User: The target is ribulose-phosphate 3-epimerase: MKYVIAPSILSADFTQLGKDIKETEEGGAAYLHFDVMDGMFVPNISFGIPVMKSIRKATHQVMDAHLMVQDPIRYVKAFKEAGADLITVHLEACPDVRKTLTEIKDLGIMAGLSICPETPVEEIREYLEYVDMILIMSVHPGAGGQKFMEESLDRIRETRKMIEESGKEIDIQVDGGVKLENARKILDAGANILVAGSAVFGDNIVENTRKFVEIFRDYE

The starting minibinder is: MSYAEWRFKIMSNQFIRRLEDPDLSAEKKKRLARYARRFAEKFRREHGTTPLLKKLFREFARFLRRF

Co-folded model of the target and the binder:
Amino acid sequence: MKYVIAPSILSADFTQLGKDIKETEEGGAAYLHFDVMDGMFVPNISFGIPVMKSIRKATHQVMDAHLMVQDPIRYVKAFKEAGADLITVHLEACPDVRKTLTEIKDLGIMAGLSICPETPVEEIREYLEYVDMILIMSVHPGAGGQKFMEESLDRIRETRKMIEESGKEIDIQVDGGVKLENARKILDAGANILVAGSAVFGDNIVENTRKFVEIFRDYE
Amino acid sequence: MSYAEWRFKIMSNQFIRRLEDPDLSAEKKKRLARYARRFAEKFRREHGTTPLLKKLFREFARFLRRF
């Protein structure tokens, strides 16, 4: 199982975005987590296509698009064309989840499915054949700076068990309140892709990123 | 609209959409409806009520009685 830190650029310094991104790559982050918020699915607006096109040129990292967007099928082709390598949609935001995931896969890129903390894990079972990744939100989406919700650990365990029972190879990503101090608990629960914002960005991005990668060595 | 009101509206609409799915079995709808009722009860305890939340709770409860 491959272990990955995915820095969330929501916490980056946008006046120095290219520099911040290159430092996460230097630190060993294989993914770059791109949080898209539309003000409809969540009550905040972040960034989208023009920003992704611009930063795509600055990195070889996996472009990990997290669409907190109502009816996201409207945008999956545009995000693929902007440089997304992985598009994650929220189950709660899709009128037709299967169609949306299928369209992402038909574009030749990886598909992810996310659930909010309030959605039963059982709801993802019927979609496992259409995804490469499940994103378990460990905070409520749409606002930064929230603390990791401890009940997410059981949701991660439940998700990993469901995936194992299916016989499929599917990654589990966790987003919300991830820090160095809780990373091992989250990995022990069965996640293998950790999204971190403020724990990576700020002072010493390279060192902060390397500390996560060093933890992953114990899980090889 | 407050963050709590927004969250309840999004989540209740998702439960409604799922419970109206003709491809979901009656047994699965019953389980989901029980979960949705527990979600609404927990939400009300944790966030209290506003005039909008009270309206949304009533509408969602009415809908859930169908299951």
């Amino acid at each position: 199982m491959k272990y990955v830190i995915a820095p969330s650029i929501l916490s980056a310094d946008f006046t120095q975005l290219g520099k911040d991104i290159k430092e996460t790559e230097e630190g060993g982050a294989a993914y770059l987590h791109f949080d898209v918020m539309d003000g409809m699915f969540v009550p905040n607006i972040s960034f989208g296509i023009p920003v992704m096109k611009s930063i795509r040129k600055a990195t070889h990292q996996v472009m990990d698009a997290h669409l907190m967007v109502q009816d996201p099928i409207r945008y999956v082709k545009a995000f693929k064309e902007a440089g997304a390598d992985l598009i994650t949609v929220h189950l709660e935001a899709c009128p037709d989840v299967r169609k949306t995931l299928t369209e992402i896969k038909d574009l030749g890129i990886m598909a992810g499915l996310s659930i909010c903390p309030e959605t039963p894990v059982e709801e993802i079972r019927e979609y496992l054949e259409y995804v490469d990744m499940i994103l378990i939100m460990s905070v409520h989406p749409g606002a930064g700076g929230q603390k990791f919700m401890e009940e997410s650990l059981d949701r991660i365990r439940e998700t990993r068990k469901m995936i194992e029972e299916s016989g499929k190879e599917i990654d589990i990503q966790v987003d919300g309140g991830v820090k160095l101090e809780n990373a091992r608990k989250i990995l022990d629960a069965g996640a293998n892709i950790l999204v971190a914002g403020s724990a990576v960005f700020g002072d010493n991005i390279v060192e902060n990123t390397r500390k996560f990668v060093e933890i992953f060595r114990d899980y090889e | 609209m407050s963050y709590a009101e927004w969250r309840f509206k999004i989540m209740s609409n998702q439960f409604i959409r799922r419970l109206e799915d003709p491809d979901l079995s009656a047994e699965k709808k019953k389980r989901l409806a029980r979960y949705a009722r527990r979600f609404a009860e927990k939400f009300r305890r944790e966030h209290g009520t506003t005039p909008l939340l009270k309206k949304l709770f009533r509408e969602f409860a009415r809908f859930l009685r169908r299951f």

How does it sit?

Reply: Mainly on its first helix. Binder Tyr3, Trp6 and Ile10 meet the target loops around Phe41 and His140, Arg7 and Met11 reach target Glu118, and Arg18 pairs with target Glu123 and Glu126. The second helix adds Tyr35 and Phe39. All structures and shifts in binding here are computed, and none has been checked experimentally.

User: Is the tryptophan 6 to phenylalanine variant worth pursuing for binding?

Reply: Not for binding, which is predicted to stay about the same. The smaller ring loses tryptophan's hydrogen bonds to the target backbone but still covers Met40 through Pro43. The binder keeps Trp6.

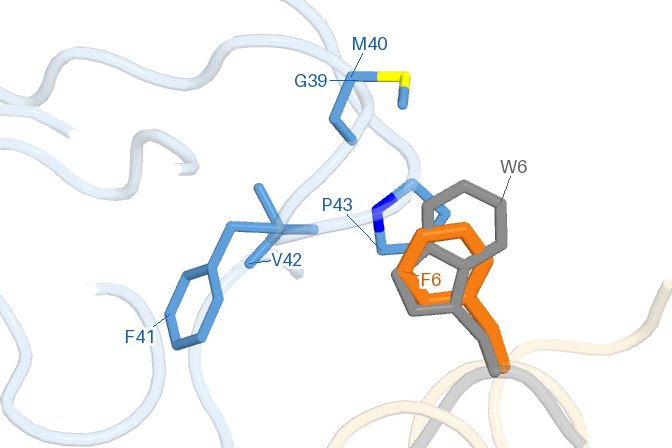
Tryptophan 6 to phenylalanine, with the old side chain gray, the new one orange and target Gly39 through Pro43 blue. Only one of the repeated predictions is pictured each time, with dashes for its possible hydrogen bonds; only those that persist from model to model count as bonds in the text.

User: Does binding survive tryptophan 6 to glycine plus glutamine 14 to arginine intact?

Reply: No, predicted binding weakens sharply, and no reliable pose emerges. Glycine removes the ring covering target Met40, while arginine replaces a glutamine lying against target Leu91 and Glu92. Either could be responsible.

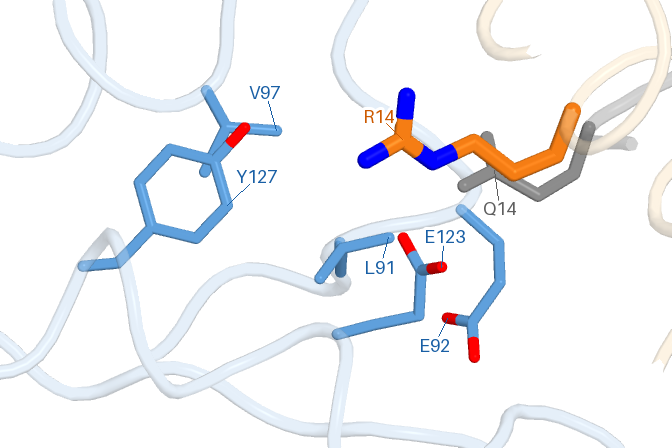
Glutamine 14 to arginine, with target Leu91, Glu92 and Tyr127.

User: True or false: relative to the working design, arginine 17 to leucine would favor binding.

Reply: False; it is predicted to disfavor binding strongly, leaving the binder's placement uncertain. Arg17 hydrogen-bonds to the backbone of target Glu92, which a leucine side chain cannot do, and that may explain the loss.

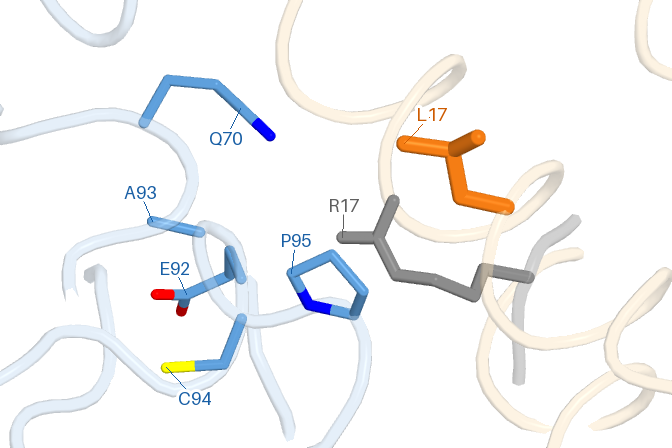
Arginine 17 to leucine, with target Glu92 through Pro95.

User: Is phenylalanine 39 to histidine harmful or helpful to the complex?

Reply: Very harmful, by prediction, with no dependable pose to inspect. Phe39 rests against target Glu118, and a smaller, more polar ring may cover it less well.

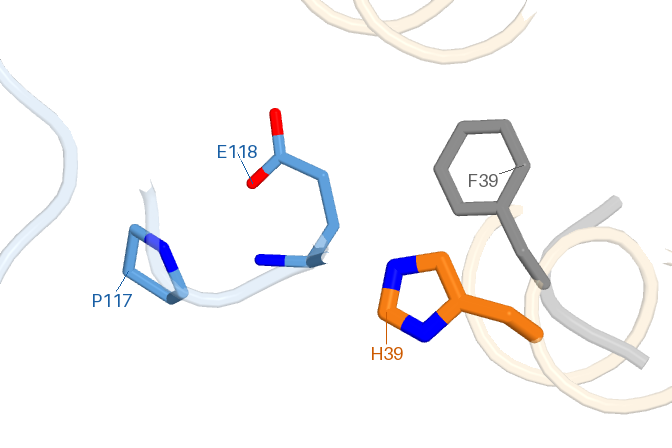
Phenylalanine 39 to histidine, with target Pro117 and Glu118.

User: Is methionine 11 to arginine worth pursuing?

Reply: No, it is predicted to bind far worse and cannot be placed reliably. Met11 fits among target Glu92, Glu118 and Thr119. Despite the acids, this spot probably suits a flexible, nonpolar side chain.

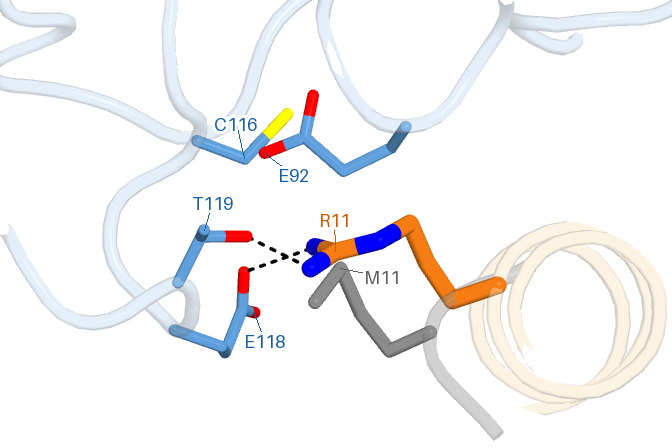
Methionine 11 to arginine, with target Glu92, Glu118 and Thr119.

User: Does binding survive arginine 17 to phenylalanine with leucine 32 to arginine?

Reply: No, modelled binding falls steeply and the pose is unresolved. Phenylalanine cannot supply the hydrogen bond to target Glu92, and a charge replaces a leucine that only grazes target Pro120 and Glu123. The earlier loss at binder position 17 makes that mutation a suspect, though neither is isolated.

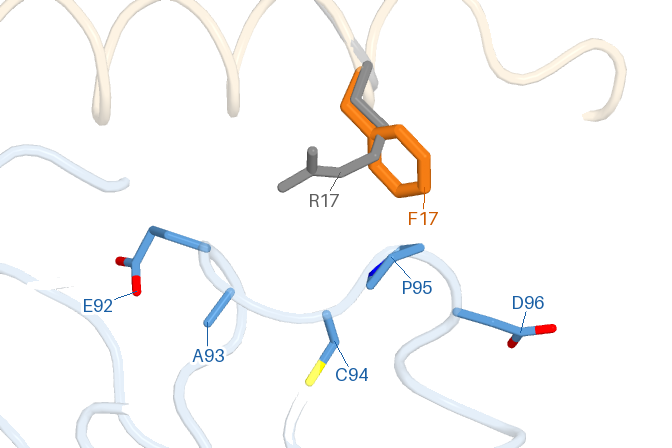
Arginine 17 to phenylalanine, overlaid on the earlier design's pose, with target Glu92 through Asp96.

User: True or false: leucine 32 to tyrosine would improve on the working design.

Reply: False; predicted binding is essentially unaffected. Tyrosine makes fuller contact with target Pro120 and Glu123, without evident benefit, so Leu32 stays.

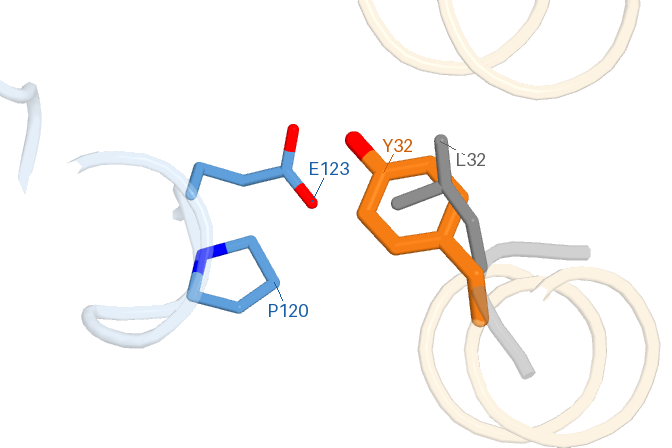
Leucine 32 to tyrosine, with target Pro120 and Glu123.

User: Is arginine 18 to proline with tyrosine 35 to arginine harmful or helpful?

Reply: Predicted to be very harmful, with no credible docking. Arg18's salt bridges go, as does the tyrosine that covers target Pro120 and hydrogen-bonds to the Glu118 backbone. Proline may also distort the first helix, but these effects cannot be separated.

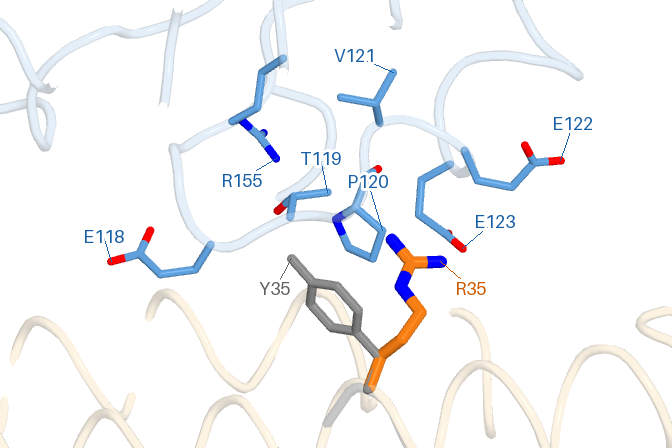
Tyrosine 35 to arginine, overlaid on the earlier design's pose, with target Glu118 through Glu123.

User: Is arginine 7 to tyrosine worth pursuing?

Reply: Yes, it is predicted to bind better and becomes the working design. The salt bridge to target Glu118 gives way to a hydrogen bond, and the ring settles against target Cys116, Glu118 and His140. That broader fit plausibly outweighs the lost charge pair and two losses elsewhere: Trp6's hydrogen bond to target Met40 and Met11's contact with target Glu92.

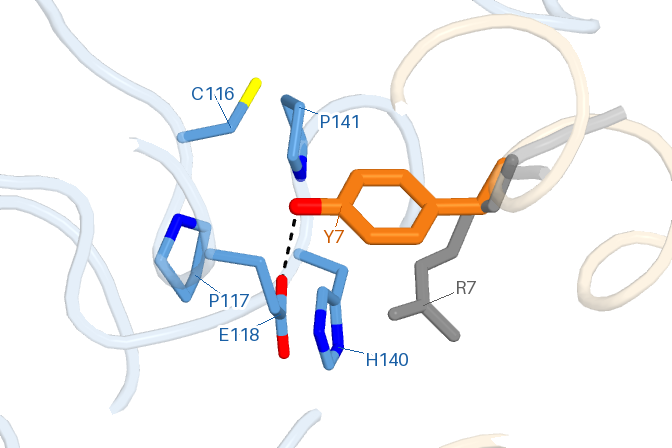
Arginine 7 to tyrosine, with target Cys116, Glu118 and His140.

User: Does binding survive tryptophan 6 to threonine plus methionine 11 to isoleucine intact?

Reply: No, it is expected to weaken greatly, and the pose becomes uncertain. Threonine probably cannot span target Gly39 through Pro43 as tryptophan does, and branched isoleucine may fit poorly where methionine meets target Cys116, Glu118 and Thr119. Either or both could matter.

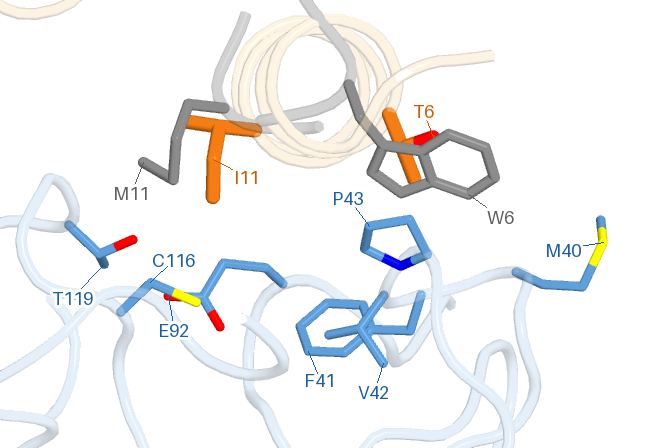
Tryptophan 6 to threonine and methionine 11 to isoleucine, with target Met40 through Pro43, Cys116 and Thr119.

User: True or false: tyrosine 3 to arginine with phenylalanine 39 to tyrosine would favor binding.

Reply: False; predicted binding is far worse, with no trustworthy arrangement. The binder loses a ring lying on target Pro43 and His140 and adds a hydroxyl to the ring beside target Glu118. Which costs more is unknown.

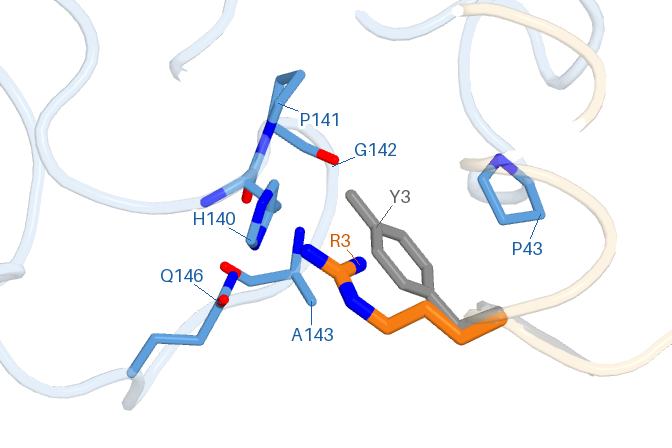
Tyrosine 3 to arginine, overlaid on the earlier design's pose, with target Pro43, His140 and Pro141.

User: Is tryptophan 6 to tyrosine harmful or helpful?

Reply: Harmful, by prediction. Tyrosine still touches target Met40, Val42 and Pro43, but its backbone hydrogen bond goes to Met40 instead of Phe41. Binder Phe15 gains contact with target Pro120, while Tyr35 loses its hydrogen bond to target Glu118. Since phenylalanine is tolerated in the starting design, the hydroxyl may be the difficulty.

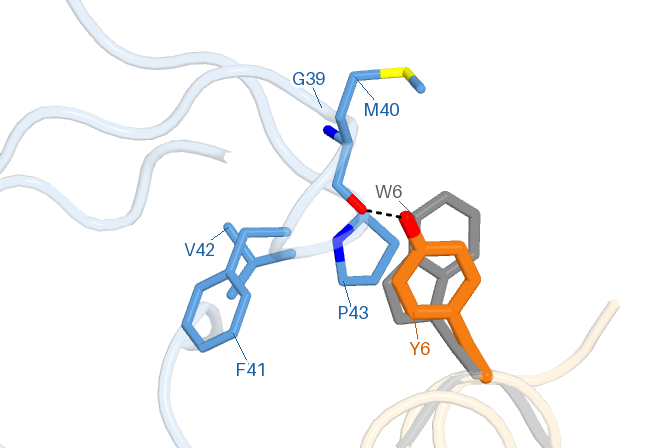
Tryptophan 6 to tyrosine, with target Gly39 through Pro43.

User: Is glutamine 14 to serine with lysine 28 to arginine worth pursuing?

Reply: Yes, it is predicted to bind far better, and both mutations join Tyr7 in the working design. Lys28 has no lasting target contact, whereas Arg28 forms salt bridges with target Glu123 and Glu126. Ser14 keeps contact with target Glu92 but leaves Leu91. Elsewhere, Trp6 regains its hydrogen bond to target Met40, Arg17 meets target Pro95, and Tyr35 leans on target Glu118. The salt bridges are a plausible cause, but the smaller serine may also help the helix settle.

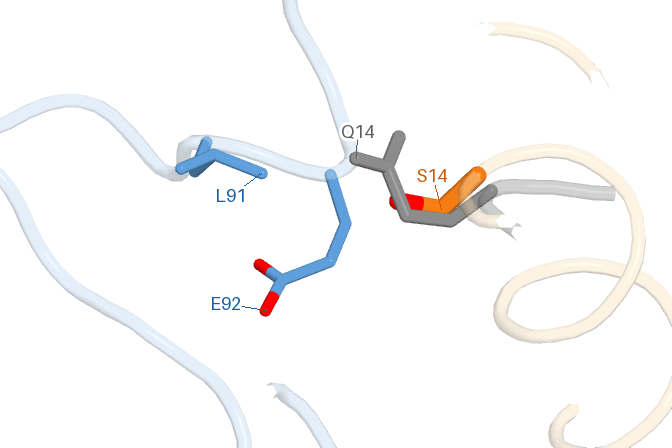
Glutamine 14 to serine, with target Leu91 and Glu92.

User: Does binding survive tyrosine 7 to histidine intact?

Reply: No, computed binding drops sharply. Histidine hydrogen-bonds to target Glu118 and His140 but loses tyrosine's contact with Cys116. Trp6 also slips off target Phe41, although Met11 regains target Glu92. Filling this space seems more important than adding polar bonds.

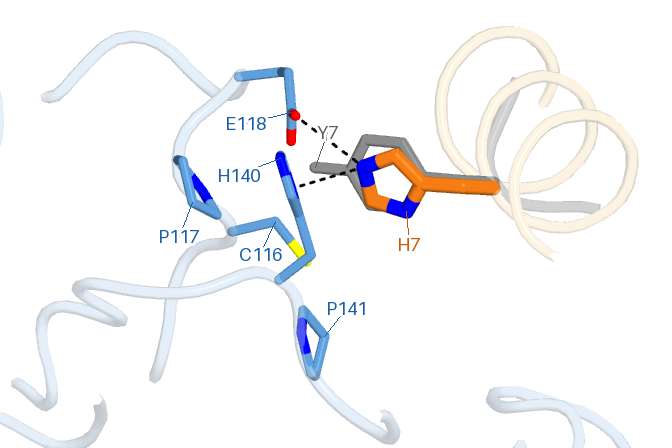
Tyrosine 7 to histidine, with target Cys116, Glu118 and His140.

User: True or false: tryptophan 6 to phenylalanine with glutamate 59 to glutamine would favor binding.

Reply: False; predicted binding is about unchanged, so neither is kept. Phenylalanine again covers target Met40 through Pro43 without the hydrogen bond. Binder position 59, on the third helix, makes no persistent target contact either way.

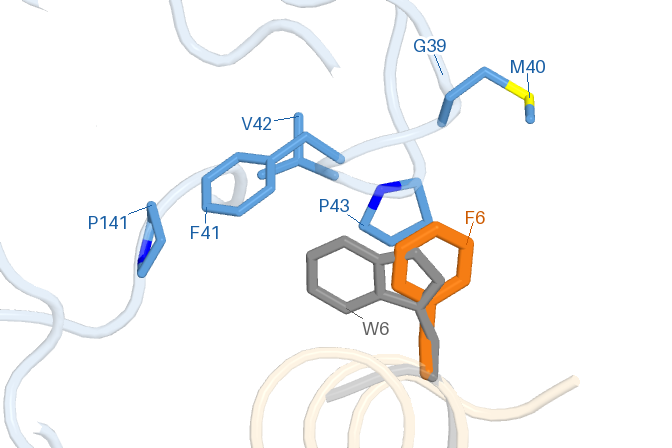
Tryptophan 6 to phenylalanine, with target Gly39 through Pro43 and Pro141.

User: Which design comes out best?

Reply: The one combining arginine 7 to tyrosine, glutamine 14 to serine and lysine 28 to arginine. It is predicted to bind far better than the start, with a confidently modelled interface.

Its sequence is: MSYAEWYFKIMSNSFIRRLEDPDLSAERKKRLARYARRFAEKFRREHGTTPLLKKLFREFARFLRRF

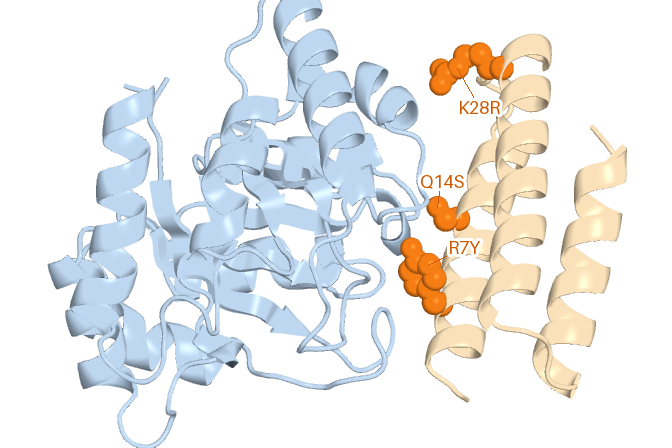
The final complex, with the target pale blue, the binder pale orange and side chains that differ from the start as orange spheres.

User: What does this target want from a binder?

Reply: The predictions favor aromatic and nonpolar side chains over its loops. Binder position 6 takes tryptophan or phenylalanine against target Met40 through Pro43, flanked by binder Tyr3 and Ile10. Around target Glu118, they prefer tyrosine at 7, methionine at 11 and phenylalanine at 39, with binder Tyr35 alongside.

Positive charge appears best placed opposite the target's helical Glu123 and Glu126, through binder Arg18 and Arg28, although Arg28's gain is seen only together with Ser14. Binder Arg17 is also worth keeping.

The predictions disfavor tyrosine at 6, histidine at 7 or 39, arginine at 11 and leucine at 17. Small residues at 6 and proline at 18 look risky too, though that evidence comes only from paired mutations.